# Fitting a nanobody to a putative ester cyclase

How does a binder grip a surface that mixes greasy side chains, acidic groups and exposed backbone? Burying the greasy parts is favorable, but any polar group stripped of water needs a new partner. That is the problem posed by this site of helices and loops on a putative ester cyclase from Rhodovulum euryhalinum.

Target sequence: MTPQDLSDIYNGYIDCLNTQDWGRLGEFVHDDVEHNENRIGLPGYRDMLEGDFRAIPDLRFNIGLIVSQPPCIAARLHFDCTPIGSLFDLPVDGKRVRFDENVFYRFTGGKIRQVWSIIDKAAITAQIRDGNGGATG

Starting nanobody: EVKLVESGGGLVQPGGSLRLSCAASGSTVVPMFMGWYRQTPGKQRDLVADITFSGFSNYGDSVKGRFTISRDNTKNTVYLQMNSLKPEDTAVYYCYGRDGFGNEYWGQGTQVTVSS

Co-folded model of the target and the binder:
């Protein structure tokens, strides 16, 4: 599998997320998938994503940077969205926030098997503390 | 098959603090959604707080601003930090969990008593 082949698979996965096509998620995510070393499996992975879209109705995954070296992808994802309720003990309810996620993926059999994710919580915190939801940054 | 075990309850004076913990174990199935409910005698269980796997949380109106829910996914444990406790917070606190298949789980409950 070439780096481009894996990048094409990853772009398909991101499109699956952004269209909320949960019936197709198993084409991209392994049955035994682990998220930050928790073996949540495909049902848990879908549950997590469905929950994310419920908590952030305008959620969209935007690829800012991708590095493809099979069997791994590293990606920097950008978010510009309006969460409902609290996130990471921050009262983000109804405030527009911009933040990034840095994430590593390991693929097995062309499917995501392991995910290591770090969300830039400091950026969210700074936007909420400034009292403006990070509108122009 | 998932077992939820609460800890951290007890007796505390008004204005005090307690930290509840709930550890999930006993299955290959990971609880994706976890939370806390409380019940006083003769009343229904009321939502205190809940949290998704990704860290999105919700609070009951009477505890908002005083209680904080968090989770440690490496330990499959959810925490409830209870500050500025009032006599009205006296209840049995139950841990709740739901897995990716929709199965629901309840802990045995832990007593919290707020009095002088």
């Amino acid at each position: 599998m070439t780096p481009q082949d894996l990048s094409d698979i990853y772009n398909g996965y991101i499109d699956c997320l952004n269209t909320q096509d949960w019936g197709r998620l198993g084409e991209f995510v392994h049955d035994d998938v682990e998220h930050n070393e928790n073996r949540i499996g495909l049902p848990g992975y879908r549950d997590m994503l469905e929950g994310d879209f419920r908590a952030i109705p305008d959620l969209r995954f935007n690829i800012g940077l991708i590095v493809s070296q099979p069997p791994c992808i590293a990606a920097r994802l950008h978010f510009d969205c309006t969460p409902i309720g609290s996130l990471f003990d921050l009262p983000v309810d109804g405030k527009r926030v911009r933040f990034d996620e840095n994430v590593f993926y390991r693929f097995t059999g062309g499917k995501i098997r392991q995910v290591w994710s770090i969300i830039d919580k400091a950026a969210i915190t700074a936007q909420i503390r400034d009292g403006n939801g990070g509108a122009t940054g | 098959e998932v077992k939820l075990v609460e800890s951290g309850g007890g007796l505390v004076q008004p204005g005090g603090s307690l930290r509840l913990s709930c550890a999930a174990s006993g299955s290959t199935v990971v609880p994706m959604f976890m939370g806390w409910y409380r019940q006083t005698p003769g009343k229904q269980r009321d939502l205190v707080a809940d949290i998704t796997f990704s860290g999105f949380s919700n609070y009951g109106d009477s505890v908002k601003g005083r209680f904080t829910i968090s989770r440690d996914n490496t330990k499959n444990t959810v925490y409830l930090q209870m500050n500025s406790l009032k006599p009205e917070d006296t209840a049995v606190y139950y841990c709740y969990g739901r897995d990716g298949f929709g199965n629901e789980y309840w802990g045995q409950g832990t007593q919290v008593t707020v009095s002088s």

Nothing here was measured: all structures and effects on binding are computed. Numbering runs sequentially along each chain, not by an antibody scheme. Each variant is compared with the working design, the best so far. CDR1, CDR2 and CDR3 are the nanobody's binding loops.

## CDR1 and the edge of CDR2

Problem: If Phe33 to Glu in CDR1 were adopted, would it be worth keeping?

Solution: Yes, predicted binding improves, and Glu33 joins the working design. Neither the aromatic ring nor the acid touches the target steadily, so contacts do not explain the gain.

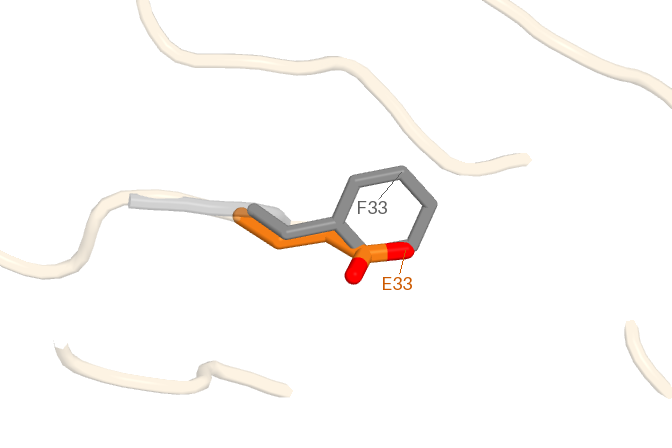
Phe33 to Glu, with no target residue near enough to draw; close-ups show old side chains in gray, new ones in orange and target residues in blue. In every panel, a dashed line is a polar contact in that particular model; only those that persist from model to model count as bonds in the text.

Problem: Does Ser57 to Thr in CDR2 make the binder stick better?

Solution: No, predicted binding is far worse. Ser57 makes a backbone-to-backbone hydrogen bond with target Ser86, whereas the variant has no reliable placement. Threonine keeps the hydroxyl, but its extra methyl may disturb this close approach of the chains.

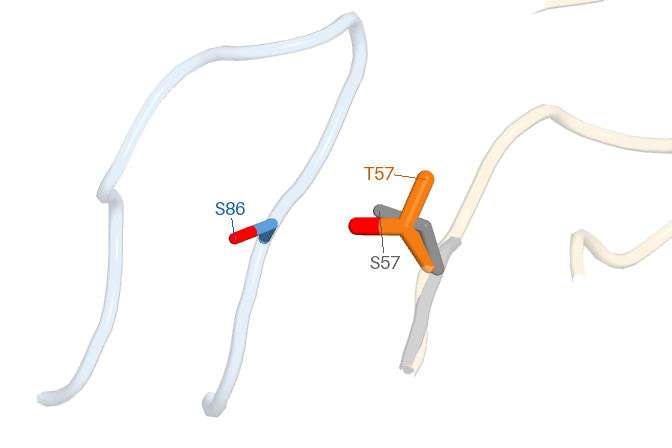
Ser57 to Thr, overlaid on the earlier pose beside target Ser86.

Problem: Is the interaction likely to be reinforced by Thr28 to Ser in CDR1?

Solution: No, it is predicted to be severely undermined. Thr28 only grazes target Arg39, yet removing its methyl leaves the binding position uncertain. So faint a contact cannot account for this.

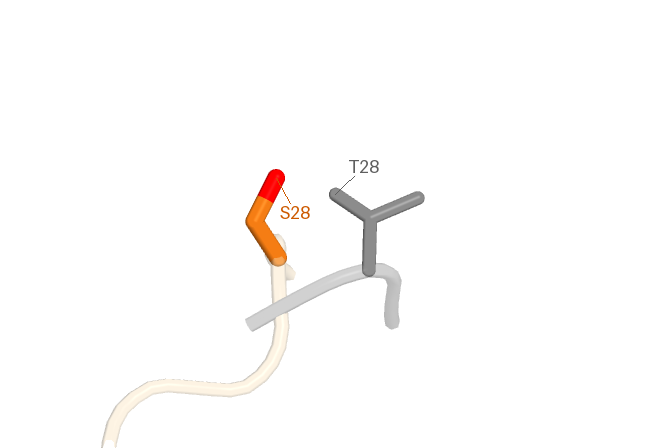
Thr28 to Ser, with no target residue near enough to draw.

## CDR3 beside a target helix

Problem: Does Gly100 to Tyr in CDR3 compromise binding?

Solution: Yes, the modelled interaction weakens. Gly100 brushes target Pro43, Gly44 and Asp47, and tyrosine rests firmly against them. However, binder Phe101 loses its contact with Pro43, suggesting that the added bulk displaces its neighbor.

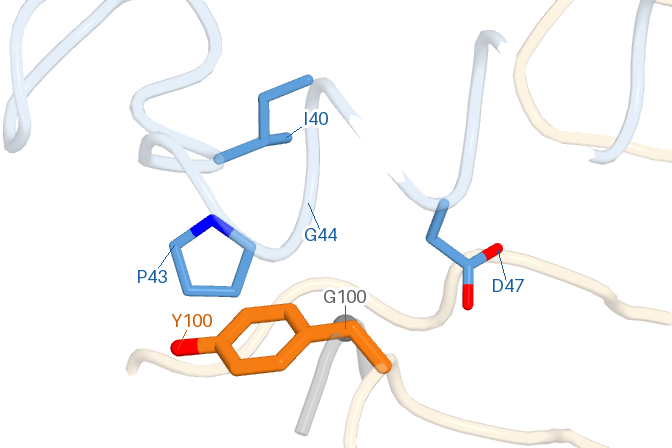
Gly100 to Tyr near target Ile40, Pro43, Gly44 and Asp47.

Problem: How would you describe the impact of Asp99 to Val in CDR3?

Solution: Strongly negative, by prediction. Asp99 lightly touches target Asp47, so removing a like charge might seem helpful, but no dependable complex emerges. Perhaps aspartate supports the loop's own shape.

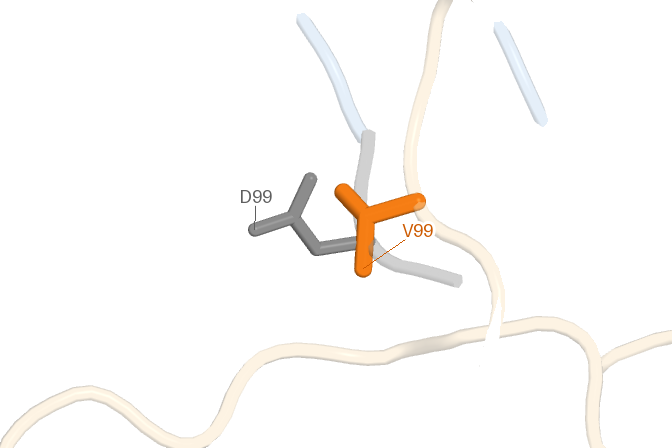
Asp99 to Val, overlaid on the earlier pose, with no target residue near enough to draw.

## The central patch and its surroundings

Problem: Would Phe56 to Gly in CDR2 be worth adopting?

Solution: No, predicted binding declines sharply. Phe56 lies against target Asp52, Ala55, Ile56 and Leu87, and with glycine the binder finds no clear position. Removing the ring probably uncovers this largely nonpolar patch.

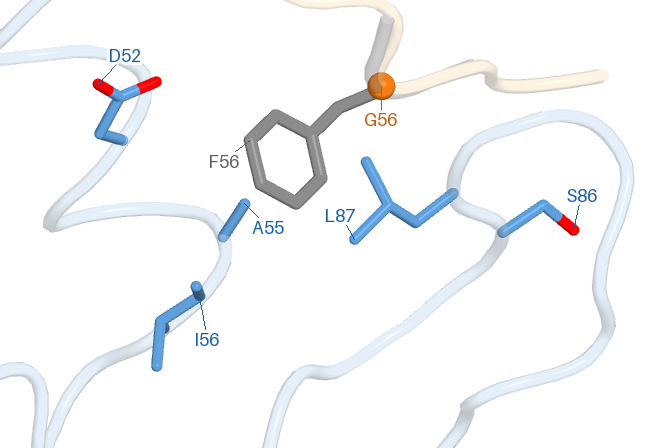
Phe56 to Gly, overlaid on the earlier pose near target Asp52, Ala55, Ile56, Ser86 and Leu87.

Problem: In your view, does Phe53 to Val in CDR2 tighten the binder's hold?

Solution: No, the computed hold is much poorer. Phe53 nestles against target His35, Asn38, Ile40 and Met48, while the variant cannot be placed with confidence. Valine is also hydrophobic, but may be too short to span these residues.

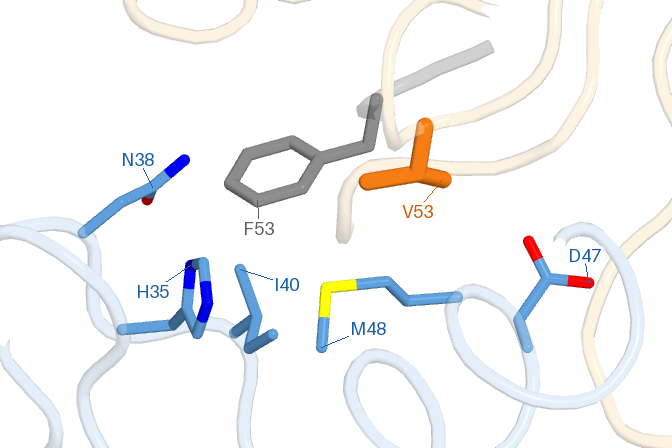
Phe53 to Val near target His35, Asn38, Ile40, Asp47 and Met48.

Problem: Is Asp99 to Leu in CDR3 likely to reinforce the interaction?

Solution: No, it is predicted to undermine it badly. As with valine, a light touch on target Asp47 gives way to an uncertain complex. Both replacements are greasy, so the loop may need a polar group here, though the contacts cannot show why.

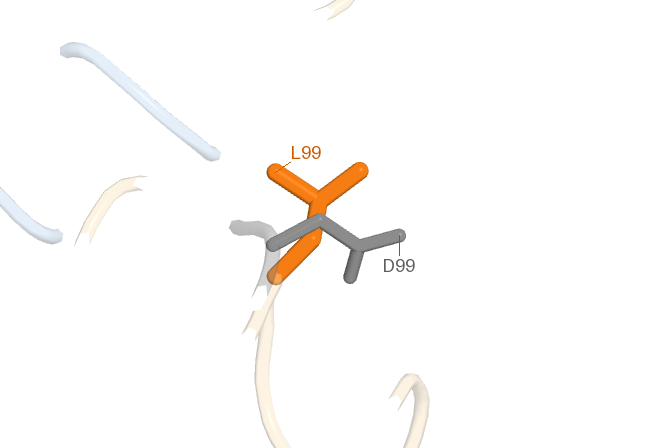
Asp99 to Leu, overlaid on the earlier pose, with no target residue near enough to draw.

Problem: Does Met32 to Asp in CDR1 compromise binding relative to the working design?

Solution: Yes, heavily, according to the prediction. Met32 lies across target Ile40, Gly44, Asp47 and Met48, and the variant has no convincing fit. Aspartate would bring a shorter, charged side chain onto greasy surface beside another acid, a plausible cause.

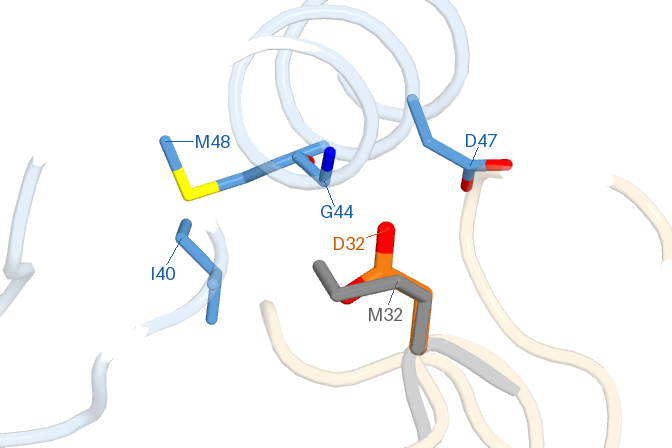
Met32 to Asp, overlaid on the earlier pose near target Ile40, Gly44, Asp47 and Met48.

Problem: What impact would you expect from Phe56 to Ser in CDR2?

Solution: The predicted impact is very negative. The ring's contacts with target Asp52, Ala55, Ile56 and Leu87 give way to an unsettled arrangement. A small hydroxyl group presumably cannot replace a broad nonpolar face.

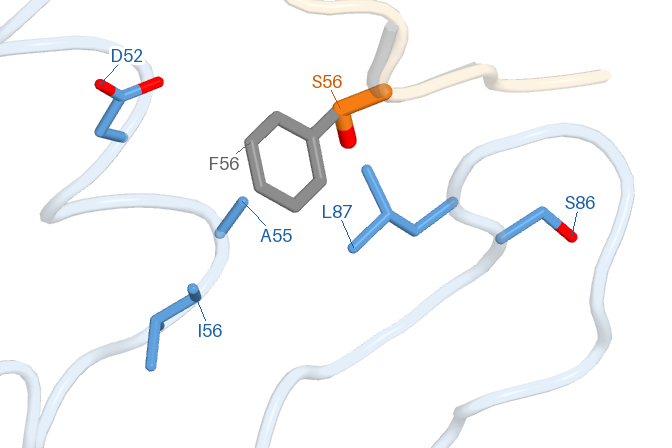
Phe56 to Ser, overlaid on the earlier pose near target Asp52, Ala55, Ile56, Ser86 and Leu87.

Problem: If Phe53 to Trp in CDR2 were adopted, would it earn its place?

Solution: No, modelled binding falls steeply. Phenylalanine fits against target His35, Asn38, Ile40 and Met48, but the larger ring yields no trustworthy placement. Taken with valine, this suggests a space selective for both size and shape.

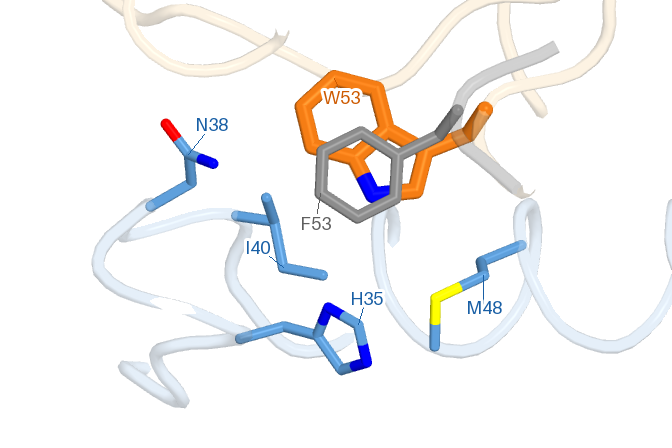
Phe53 to Trp near target His35, Asn38, Ile40 and Met48.

Problem: Does Phe56 to Met in CDR2 help the binder stick?

Solution: No, predicted binding is much worse. Methionine could in principle cover target Ala55, Ile56 and Leu87 as the ring does, yet the complex is poorly defined. Greasiness alone seems insufficient, and the ring's flat, rigid shape may matter.

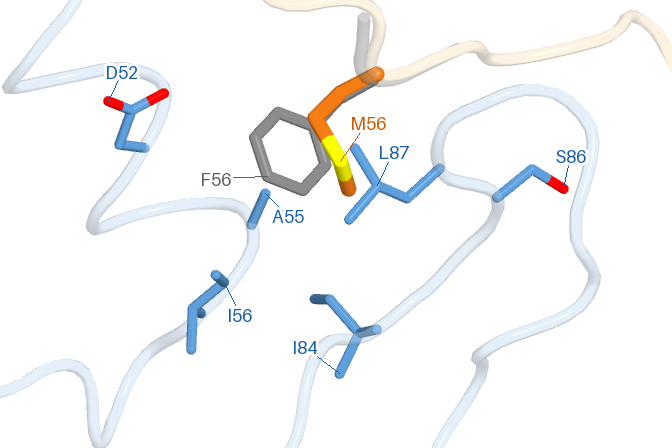
Phe56 to Met, overlaid on the earlier pose near target Asp52, Ala55, Ile56, Ile84, Ser86 and Leu87.

## CDR3 and CDR2 along the helical surface

Problem: Is the interaction likely to be reinforced by Phe101 to Val in CDR3?

Solution: Yes, it is predicted to be reinforced, and Val101 joins Glu33 in the working design. Both side chains rest on target Pro43. Compact valine may sit more comfortably against the proline ring, although the unchanged partner leaves the reason open.

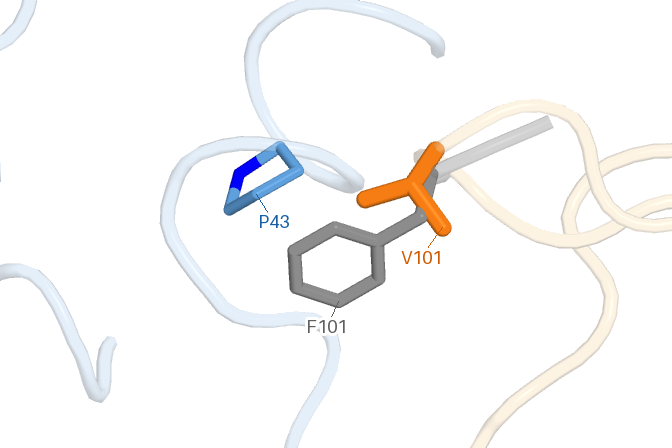
Phe101 to Val beside target Pro43.

Problem: Does Phe56 to Arg in CDR2 compromise binding?

Solution: Yes, the predicted loss is large. Arginine might pair with target Asp52, one of the ring's neighbors, but no reliable complex forms in the prediction. Like the other replacements, it lacks the aromatic face that apparently suits Ala55, Ile56 and Leu87.

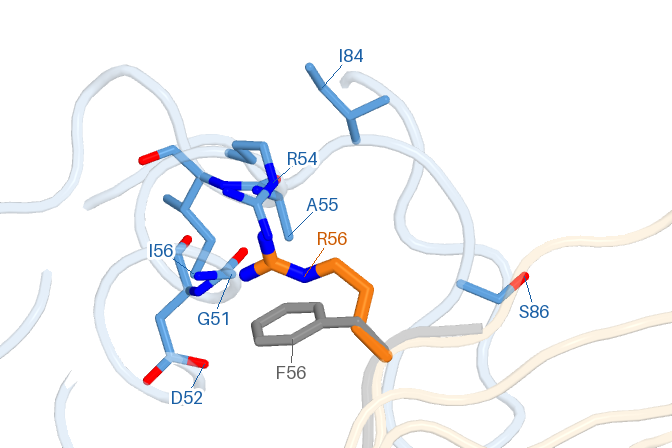
Phe56 to Arg, overlaid on the earlier pose near target residues including Asp52, Arg54, Ala55 and Ile56.

Problem: How would you describe the impact of Gly100 to Val in CDR3?

Solution: Negative, by prediction. Where glycine skims target Pro43, Gly44 and Asp47, the new valine presses on Pro43, and binder Val101 loses that contact. As with tyrosine, the gain seems to come at the neighbor's expense.

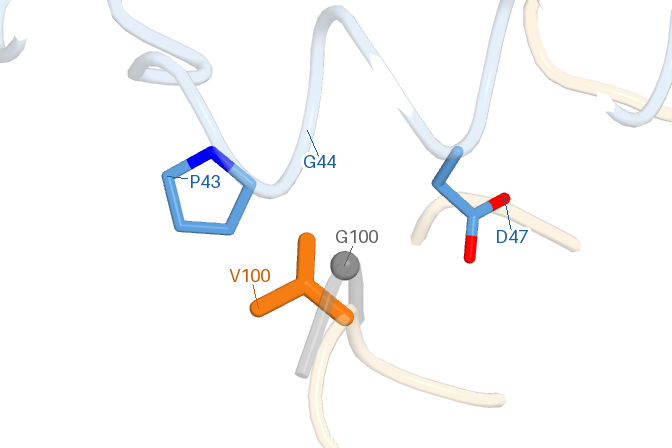
Gly100 to Val near target Pro43, Gly44 and Asp47.

Problem: Would Gly100 to Lys in CDR3 be worth keeping?

Solution: No, predicted binding drops sharply. In place of glycine's light contacts, lysine hydrogen-bonds to the backbone of target Ile40 and leans on Gly44, but binder Val101 again leaves Pro43. Every replacement tried here costs that contact, suggesting the loop needs glycine's small size or flexibility.

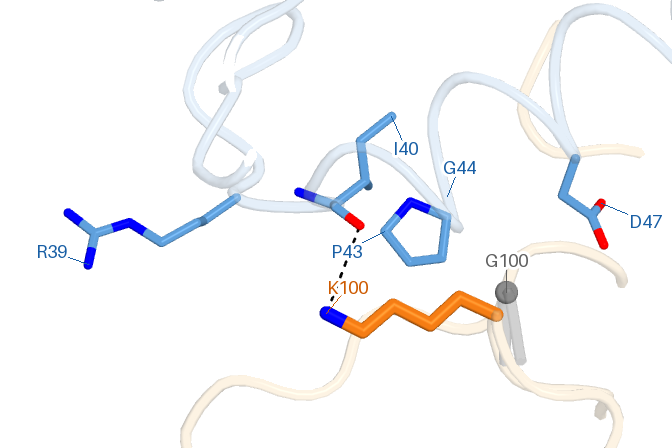
Gly100 to Lys near target Arg39, Ile40, Pro43, Gly44 and Asp47.

## The whole interface

The best design carries Phe33 to Glu and Phe101 to Val. It is predicted to bind far better than the starting nanobody, with moderate confidence in the modelled interface.

Final nanobody: EVKLVESGGGLVQPGGSLRLSCAASGSTVVPMEMGWYRQTPGKQRDLVADITFSGFSNYGDSVKGRFTISRDNTKNTVYLQMNSLKPEDTAVYYCYGRDGVGNEYWGQGTQVTVSS

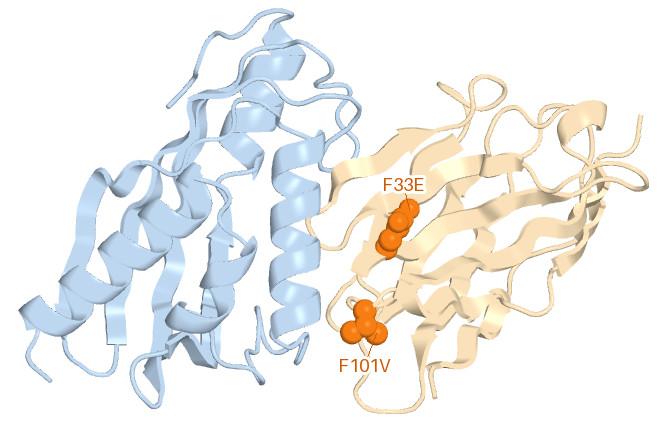
The final complex, with the target in pale blue, the binder in pale orange and the side chains changed from the start as orange spheres.

The predictions favor a nonpolar core: binder Met32 over target Ile40 and Met48, Phe53 against His35, Asn38, Ile40 and Met48, and Phe56 on Ala55, Ile56 and Leu87. Binder Val30 also rests on Ile40, but was never varied.

Polar contacts surround this core. Binder Gly55 and Ser57 pair backbones with target Phe88 and Ser86 respectively, binder Ser54 hydrogen-bonds to target Asp52, and binder Arg98 forms a salt bridge with target Asp47. Of these binder positions, only Ser57 was tested.

In CDR3, the predictions favor Asp99, a bare Gly100 and compact Val101 on target Pro43. In CDR1 they favor Glu33 and Thr28, for reasons the contacts do not reveal. They argue against replacing either CDR2 phenylalanine, putting an acid at binder position 32, branching at 57, greasy residues at 99, or gaining contacts at 100 that cost its neighbor's hold on target Pro43.